Edits to a nanobody modeled against the ribosomal silencing factor RsfS

The target is RsfS from Legionellales, possibly a single domain of it: MSEQPLLLKKLVKALDDNQAIDIVTINVTQQTSVTDYMVICSGRSSRHVKAIAELVIEKMKAEGLKALSQNGLETGEWVLVDFGDFVLHVMLADIRSFYNLEGLWQNPSNN

The starting nanobody is: QVQLQESGGGLVQAGGSLRLTCALSERLDSRFRLGWFRQPPGKEREFVASLSNSDGSTHYTDSVKGRFTISRDNAENTLYLQMNSLKTEDTAVYYCAAGFGPRGGSDPGYLYWGQGTQVTVSS

Backbone model:
Amino acid sequence: MSEQPLLLKKLVKALDDNQAIDIVTINVTQQTSVTDYMVICSGRSSRHVKAIAELVIEKMKAEGLKALSQNGLETGEWVLVDFGDFVLHVMLADIRSFYNLEGLWQNPSNN
Amino acid sequence: QVQLQESGGGLVQAGGSLRLTCALSERLDSRFRLGWFRQPPGKEREFVASLSNSDGSTHYTDSVKGRFTISRDNAENTLYLQMNSLKTEDTAVYYCAAGFGPRGGSDPGYLYWGQGTQVTVSS
């Protein structure tokens, strides 16, 4: 049937295994058709952010979910990974707070 | 997934104008930002202009301020870049992009990209 709940669980597990901080999952199907879930987490440093993203991309590829695109690896401040049904955000904590994606995307009335 | 398609590029003399168009396959609401980037020959892709879907605010890289204008048409699901007073250094492949978050500027957050359209400015 649907593989989405299992793949999302595996994505969160991969993030946790790589010491991602404050992992948040947001169902955005009510707000947009571009993706189904946003998964947001933090790294301790730019190096850690890059490592989380790179290792999780490889882990999810092994699970059958290949990243379609990515951006931000070169700086390690805000890495985005498009998995299709999921978009992963790995961010430095200050960057995460500044852009406040959680506040923006959790409220359907912001449409 | 959103598809972006640029058009309107071409060869133009220095001092001339071009209008780039970016068609989006889906309507993007106020939570997305829209932008134009360019990749000059032999260089990395660089920011040109952005438009915040939330309040319509715009940002431009310094080298294009006063010459380029970013705008959108929500009814047609289209982003534009009007380029005036073109210079040879504006020669590049131009990409439209969409990203998360309402803030504009060169900030990170762009994830969806078009294939690019070539702009060549001859002297």
């Amino acid at each position: 049937m649907s593989e989405q709940p299992l793949l999302l669980k595996k994505l969160v597990k991969a993030l946790d295994d790589n010491q991602a901080i404050d992992i948040v999952t947001i169902n955005v199907t009510q707000q947009t058709s571009v993706t189904d879930y946003m998964v947001i987490c933090s790294g301790r440093s730019s190096r850690h952010v890059k490592a989380i993203a790179e290792l999780v991309i490889e882990k999810m590829k092994a699970e059958g979910l290949k990243a379609l695109s990515q951006n931000g690896l070169e700086t390690g401040e805000w890495v985005l990974v498009d998995f299709g049904d999921f978009v992963l955000h790995v961010m430095l904590a200050d960057i995460r707070s500044f852009y406040n994606l959680e506040g923006l995307w959790q409220n359907p009335s912001n449409n | 997934q959103v598809q972006l398609q640029e058009s309107g590029g071409g060869l133009v003399q220095a001092g001339g104008s071009l209008r780039l168009t970016c068609a989006l396959s889906e309507r993007l609401d106020s939570r997305f930002r829209l932008g134009w980037f360019r990749q000059p020959p032999g260089k990395e892709r660089e920011f040109v202009a952005s438009l915040s879907n939330s309040d319509g605010s715009t940002h431009y890289t310094d080298s294009v301020k006063g010459r380029f204008t970013i705008s959108r048409d929500n009814a047609e699901n289209t982003l534009y870049l009007q380029m005036n007073s073109l210079k040879t250094e504006d020669t590049a492949v131009y990409y439209c992009a969409a990203g998360f978050g309402p803030r504009g500027g060169s900030d990170p957050g762009y994830l969806y990209w078009g294939q690019g359209t070539q702009v060549t400015v001859s002297s």

Residues are numbered sequentially along each chain, without an antibody numbering scheme. The site on the target combines a largely hydrophobic strand surface (Met38, Trp78, Leu80, Val87, His89), bordered by Gln70, Asn71 and Asp82, with a helical stretch from Ile95 to Trp105 and a loop from Gln31 to Val34. The binder's CDR3 lies across the strands and helical stretch, while CDR1 meets the loop and target Leu104 and Trp105.

All structures, and all verdicts on whether an edit helps or harms binding, are computed rather than measured. Each trial is compared with the best design so far, called the reference.

Trial 1 puts phenylalanine in place of Leu28 and asparagine in place of Arg31, both in CDR1. The leucine grazes target Val34; the arginine rests on target Gln31, Leu104 and Trp105 and hydrogen-bonds to the backbone of target Leu104 and Asn107. When the pair is modeled, the complex is stabilized, and both edits enter the reference. Phe28 now packs against target Val34, while Asn31 keeps the Leu104 backbone bond and the packing on target Leu104 and Trp105. Fuller coverage of the valine may help, although neither edit can be credited alone.

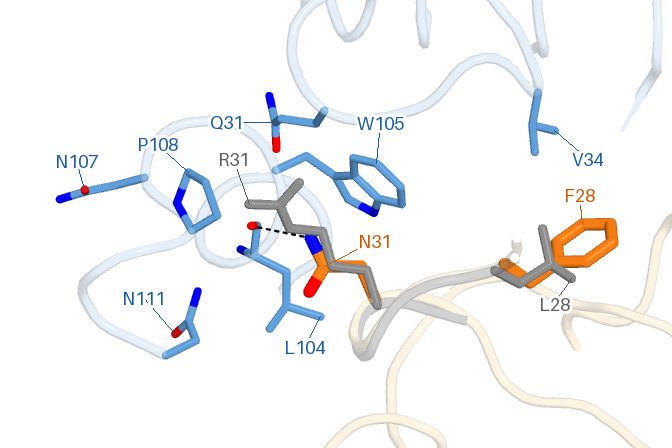
Phenylalanine in place of Leu28 and asparagine in place of Arg31, with old side chains gray, new ones orange, and target residues including Val34, Leu104 and Trp105 blue. Each close-up shows one of several predicted models, with close polar atoms joined by dashes; only those that persist from model to model count as bonds in the text.

Trial 2 puts histidine in place of Phe28, which packs on target Val34, and asparagine in place of neighboring Asp29, which brushes target Gln31. Against the reference, these edits are predicted to make a far poorer binder. No reliable pose emerges, so new contacts cannot be read. A polar ring may suit the valine poorly, but either edit could be responsible.

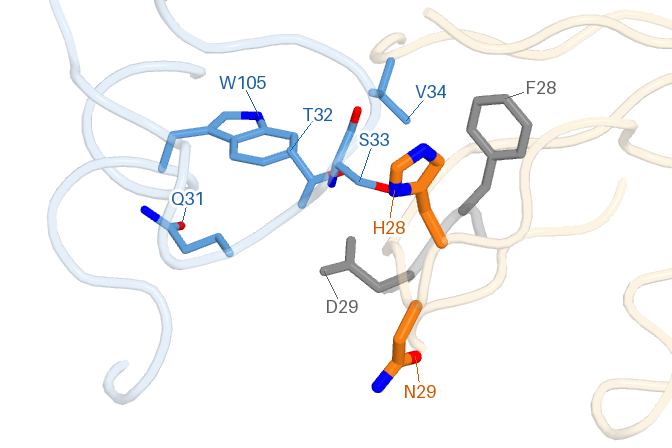
Histidine at 28 and asparagine at 29, overlaid on the reference pose beside target Gln31 and Val34.

Trial 3 tests leucine alone in place of Asp29, with its faint contact to target Gln31. The predicted direction of binding is sharply downward. The binder shifts, and Leu29 ends up skimming target Trp78 and Tyr99, on another part of the site. A bulky hydrophobic group here may favor a different placement of CDR1.

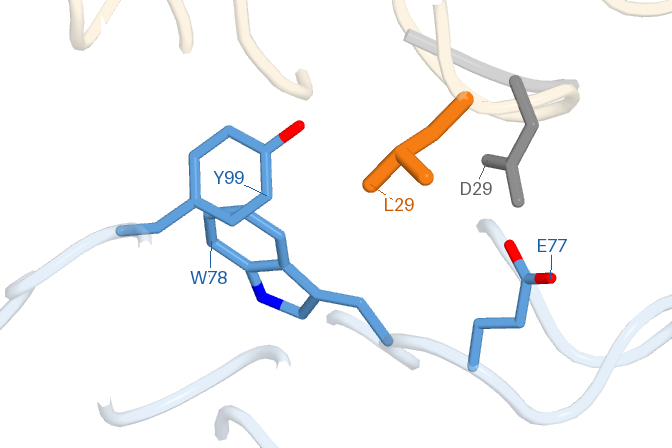
Leucine in place of Asp29 near target Trp78 and Tyr99, with the reference overlaid on the new pose.

Trial 4 puts leucine in place of Pro108, a CDR3 residue lying on target Trp78. The variant is predicted to bind better and becomes the reference. Leu108 packs on the same tryptophan, while binder Val2 loses its packing on target Val34 and binder Asp107 its packing on target Tyr99. A longer, more flexible aliphatic side chain plausibly fits the indole ring better.

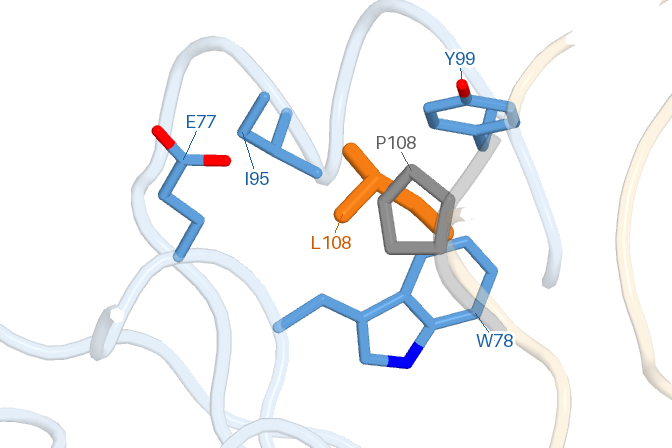
Leucine in place of Pro108, with target Trp78, Ile95 and Tyr99.

Trial 5 puts threonine in place of Ser30, which has no stable target contact, and methionine in place of Asn31, which bonds to the target Leu104 backbone and packs on target Leu104 and Trp105. As a variant of the reference, this is expected to be a much weaker binder. The pose moves: Thr30 packs on target Thr32, which Met31 only grazes. Binder Tyr112 gains a hydrogen bond to target Asp82, but binder Glu26 loses one to target Ser33. Methionine cannot supply the side-chain hydrogen bond that arginine and asparagine offer, which may contribute.

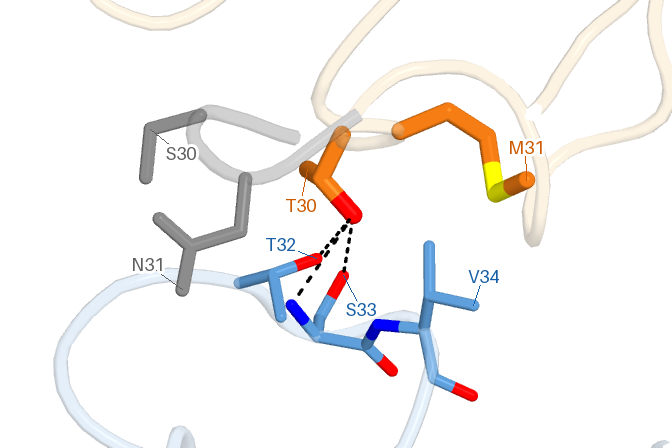
Threonine at 30 and methionine at 31 near target Thr32, Ser33 and Val34, with the reference overlaid on the new pose.

Trial 6 puts serine in place of Asp29, still only lightly touching target Gln31. In the model the complex is stabilized, and the edit is carried forward. Ser29 itself merely brushes target Gln31 and Trp105. Elsewhere, binder Arg45 gains a hydrogen bond to target Asn71, binder Val2 returns to target Val34, and binder Phe100 trades target Trp105 for Trp78. A small, uncharged residue may let the binder settle more favorably, a reading consistent with the leucine result.

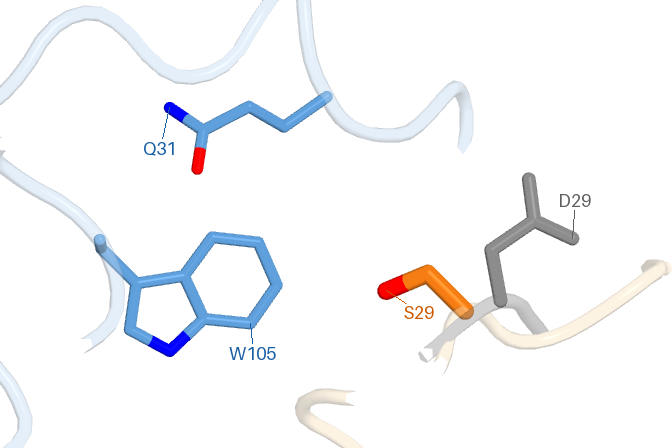
Serine in place of Asp29, beside target Gln31 and Trp105.

Trial 7 edits CDR3, with tryptophan in place of Ser106, which hydrogen-bonds to target Tyr99, and leucine in place of Tyr112, which packs on target Val34. The pair is predicted to leave a far poorer binder than the reference. The model finds no dependable pose. A small hydrogen-bonding group and an aromatic contact are removed together, so their effects cannot be separated.

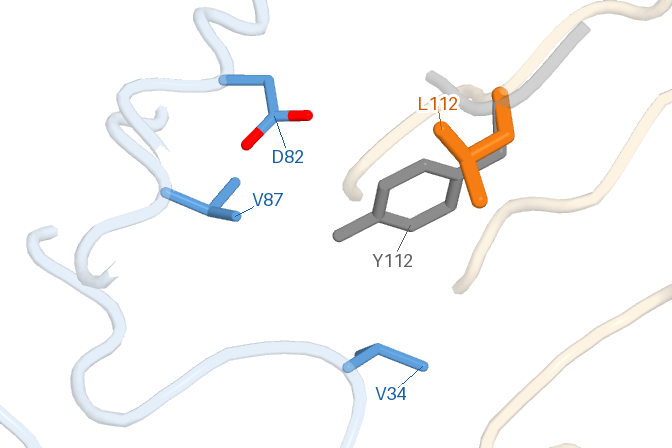
Leucine in place of Tyr112, overlaid on the reference pose near target Val34, Asp82 and Val87.

Trial 8 puts asparagine in place of both Phe28, on target Val34, and Ser106, bonded to target Tyr99. Computed binding moves steeply downward. Asn28 only skims target Gln31 and Thr32, Asn106 finds no lasting partner, and binder Phe32 loses its packing on target Thr32. As with histidine, a polar residue at 28 may be a poor cover for the valine, though the lost serine bond could also matter.

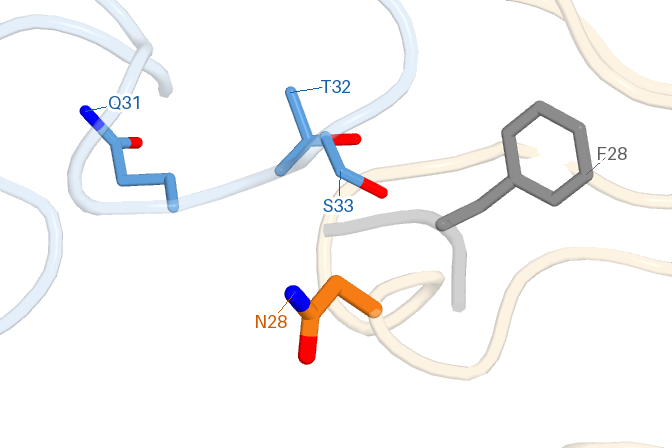
Asparagine in place of Phe28 near target Gln31, Thr32 and Ser33, with the reference overlaid on the new pose.

Trial 9 puts methionine in place of Glu26 in CDR1 and tyrosine in place of Arg103 in CDR3. The glutamate bonds to target Ser33 and packs on Val34; the arginine bonds to the target Phe98 backbone and lies against Phe98 and Tyr99. The variant is predicted to bind worse. Met26 retains only the valine contact, Tyr103 makes just glancing contact with target Tyr99, and binder Ser106 loses its bond to that residue. The missing hydrogen bonds are a likely cause.

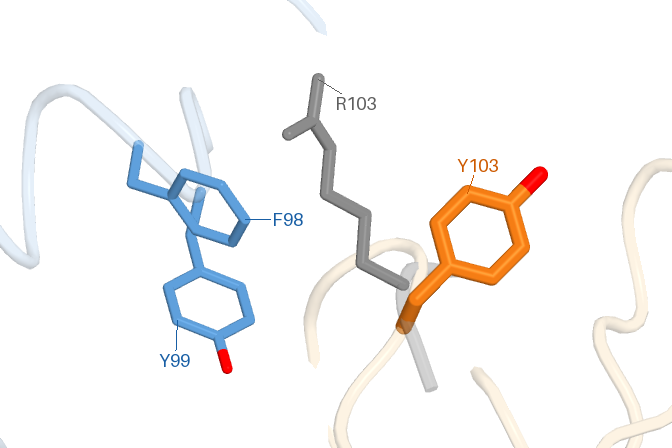
Tyrosine in place of Arg103, with target Phe98 and Tyr99.

Trial 10 restores proline in place of Leu108, which in the current reference packs on target Trp78 and Ile95. The result is expected to be a much weaker binder. Proline reaches only the tryptophan, and the hydrogen bonds from binder Arg45 and Ser106 disappear, along with binder Phe100's packing on target Trp78. Together with trial 4, this suggests that leucine both fills the hydrophobic patch and supports nearby contacts.

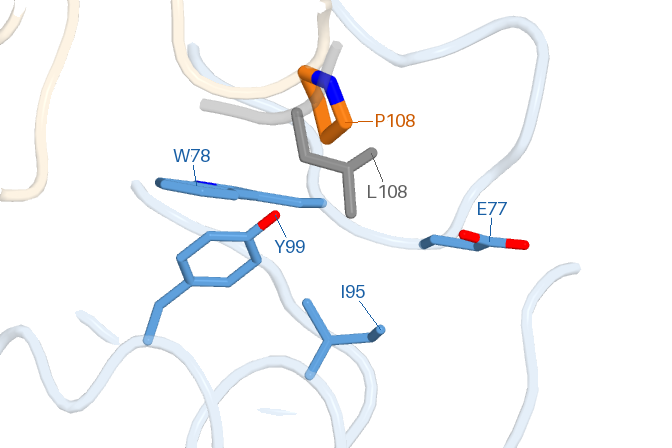
Proline in place of Leu108, with target Trp78, Ile95 and Tyr99.

Trial 11 puts isoleucine in place of Leu111, a CDR3 residue nestled against target Gln70, Leu80, Val81, Asp82 and Val87. When this edit is modeled, the complex is destabilized. Ile111 keeps target Gln70, Leu80 and Asp82 but loses both valines. Since the two side chains are equal in size, branching nearer the backbone probably spoils the fit to the strands.

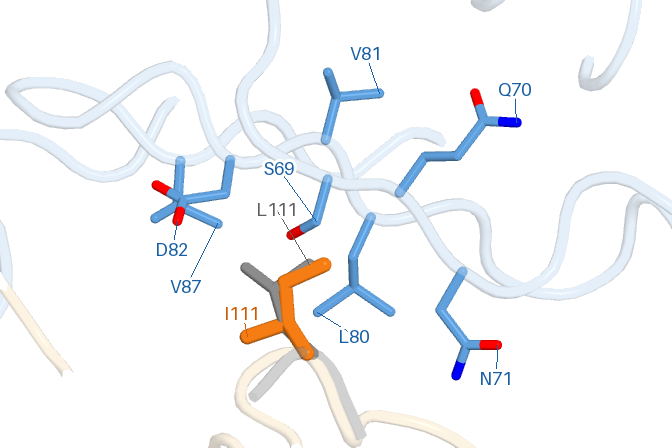
Isoleucine in place of Leu111, among target Gln70, Leu80, Val81, Asp82 and Val87.

Trial 12 puts threonine in place of Gly101, which lies in CDR3 in slight contact with target Leu101 and Leu104. Relative to the reference, the prediction is a poorer binder. Thr101 packs on target Trp78, while binder Phe100 leaves that residue for target Trp105. The contacts do not clearly explain the decline; the loop may depend on glycine's backbone freedom.

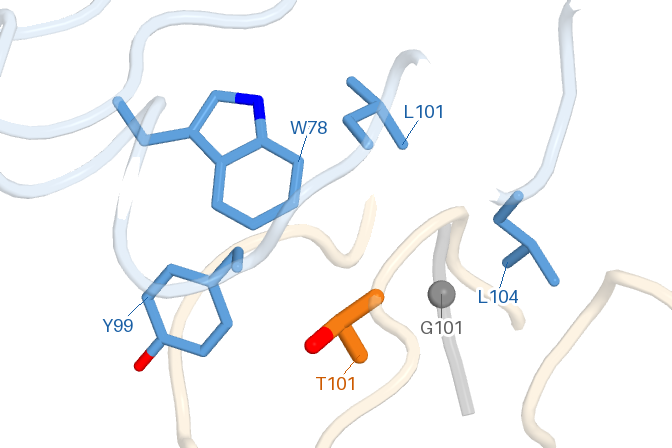
Threonine in place of Gly101, with target Trp78, Tyr99, Leu101 and Leu104.

Trial 13 tests isoleucine alone in place of Tyr112, which rests on target Val34. The predicted effect on binding is strongly downward. No trustworthy pose is obtained. This isolates position 112 and, in line with the leucine variant, suggests that an aliphatic group cannot replace the tyrosine ring, whether in packing or in shaping CDR3.

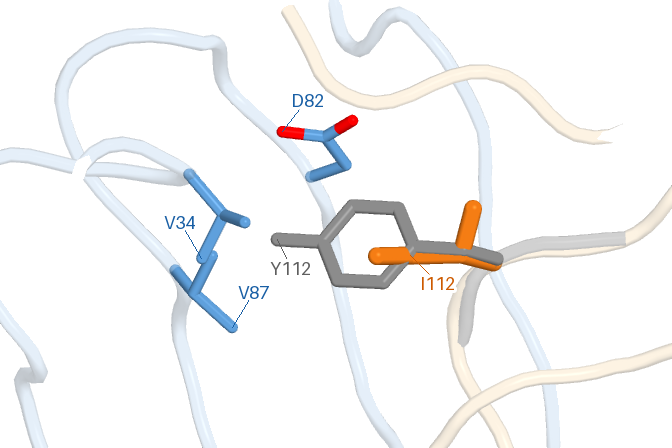
Isoleucine in place of Tyr112, overlaid on the reference pose near target Val34, Asp82 and Val87.

Trial 14 puts methionine in place of Phe100, the CDR3 residue seated among target Met38, Trp78, Leu80, Val87 and His89. The variant is predicted to bind much worse. Met100 loses target Trp78 and Leu80 and reaches target Trp105 instead, with packing and a backbone hydrogen bond. Binder Arg45 and Trp113 both release target Asn71. A broad, rigid ring probably fills this hydrophobic surface better than a flexible chain.

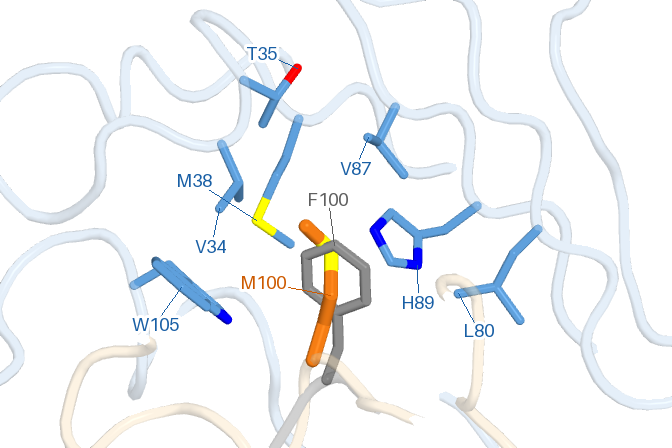
Methionine in place of Phe100, among target Met38, Leu80, Val87, His89 and Trp105.

Trial 15 puts histidine in place of Glu26 and alanine in place of Ser106, residues that hydrogen-bond to target Ser33 and Tyr99, respectively. This variant of the reference is computed to be a weaker binder. His26 packs on target Ser33 and Val34 without bonding, and Ala106 makes no consistent contact. Packing apparently does not compensate for the lost bonds, although neither edit is tested alone.

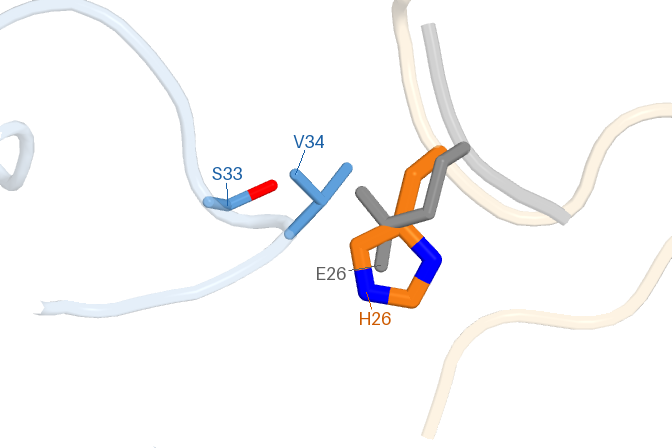
Histidine in place of Glu26, beside target Ser33 and Val34.

Trial 16 puts tryptophan in place of Asn31, which bonds to the target Leu104 backbone and packs on Trp105, and valine in place of Tyr112, on target Val34. In the model the complex is greatly destabilized, and no credible pose remains. Given trial 13, losing the tyrosine may be enough, so little can be concluded about tryptophan at 31.

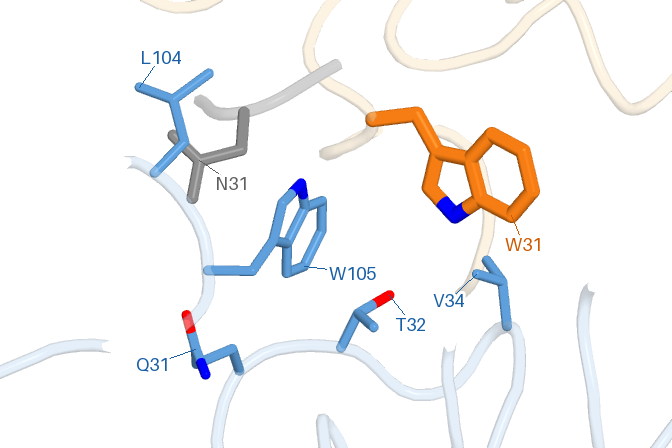
Tryptophan in place of Asn31, overlaid on the reference pose near target Gln31, Leu104 and Trp105.

The best design overall is that of trial 6, carrying Phe28, Ser29, Asn31 and Leu108. It is predicted to bind far better than the starting nanobody, and its interface is modeled with confidence. Its sequence is: QVQLQESGGGLVQAGGSLRLTCALSERFSSNFRLGWFRQPPGKEREFVASLSNSDGSTHYTDSVKGRFTISRDNAENTLYLQMNSLKTEDTAVYYCAAGFGPRGGSDLGYLYWGQGTQVTVSS

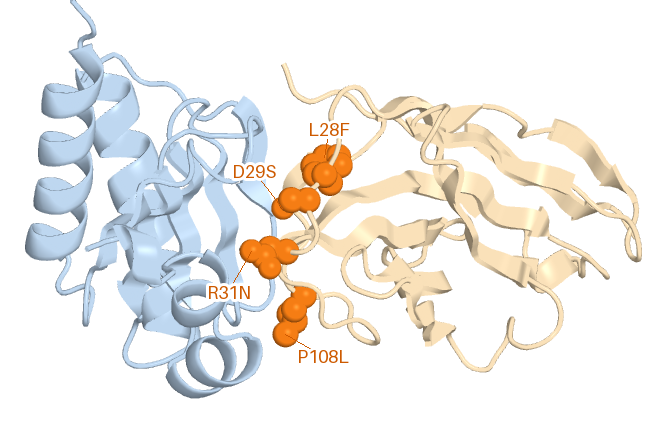
The whole final complex, with the target pale blue, the binder pale orange and side chains that differ from the start as orange spheres.

The predictions favor a binder whose CDR3 fits the target's hydrophobic surface closely: phenylalanine at 100 over target Met38, Trp78, Leu80, Val87 and His89, leucine at 111 along the strands, and leucine at 108 against target Trp78 and Ile95. Around target Val34 they favor tyrosine at 112 and probably phenylalanine at 28, with a small serine at 29 and, in CDR3, glycine at 101. On the evidence of paired edits, they also favor keeping the binder's hydrogen bonds from Glu26 to target Ser33, Asn31 to the target Leu104 backbone, Arg103 to the target Phe98 backbone, and Ser106 to target Tyr99. They disfavor aliphatic residues at 112, methionine at 100, proline at 108, leucine at 29, beta-branched residues at 101 and 111, and, less certainly, polar residues at 28.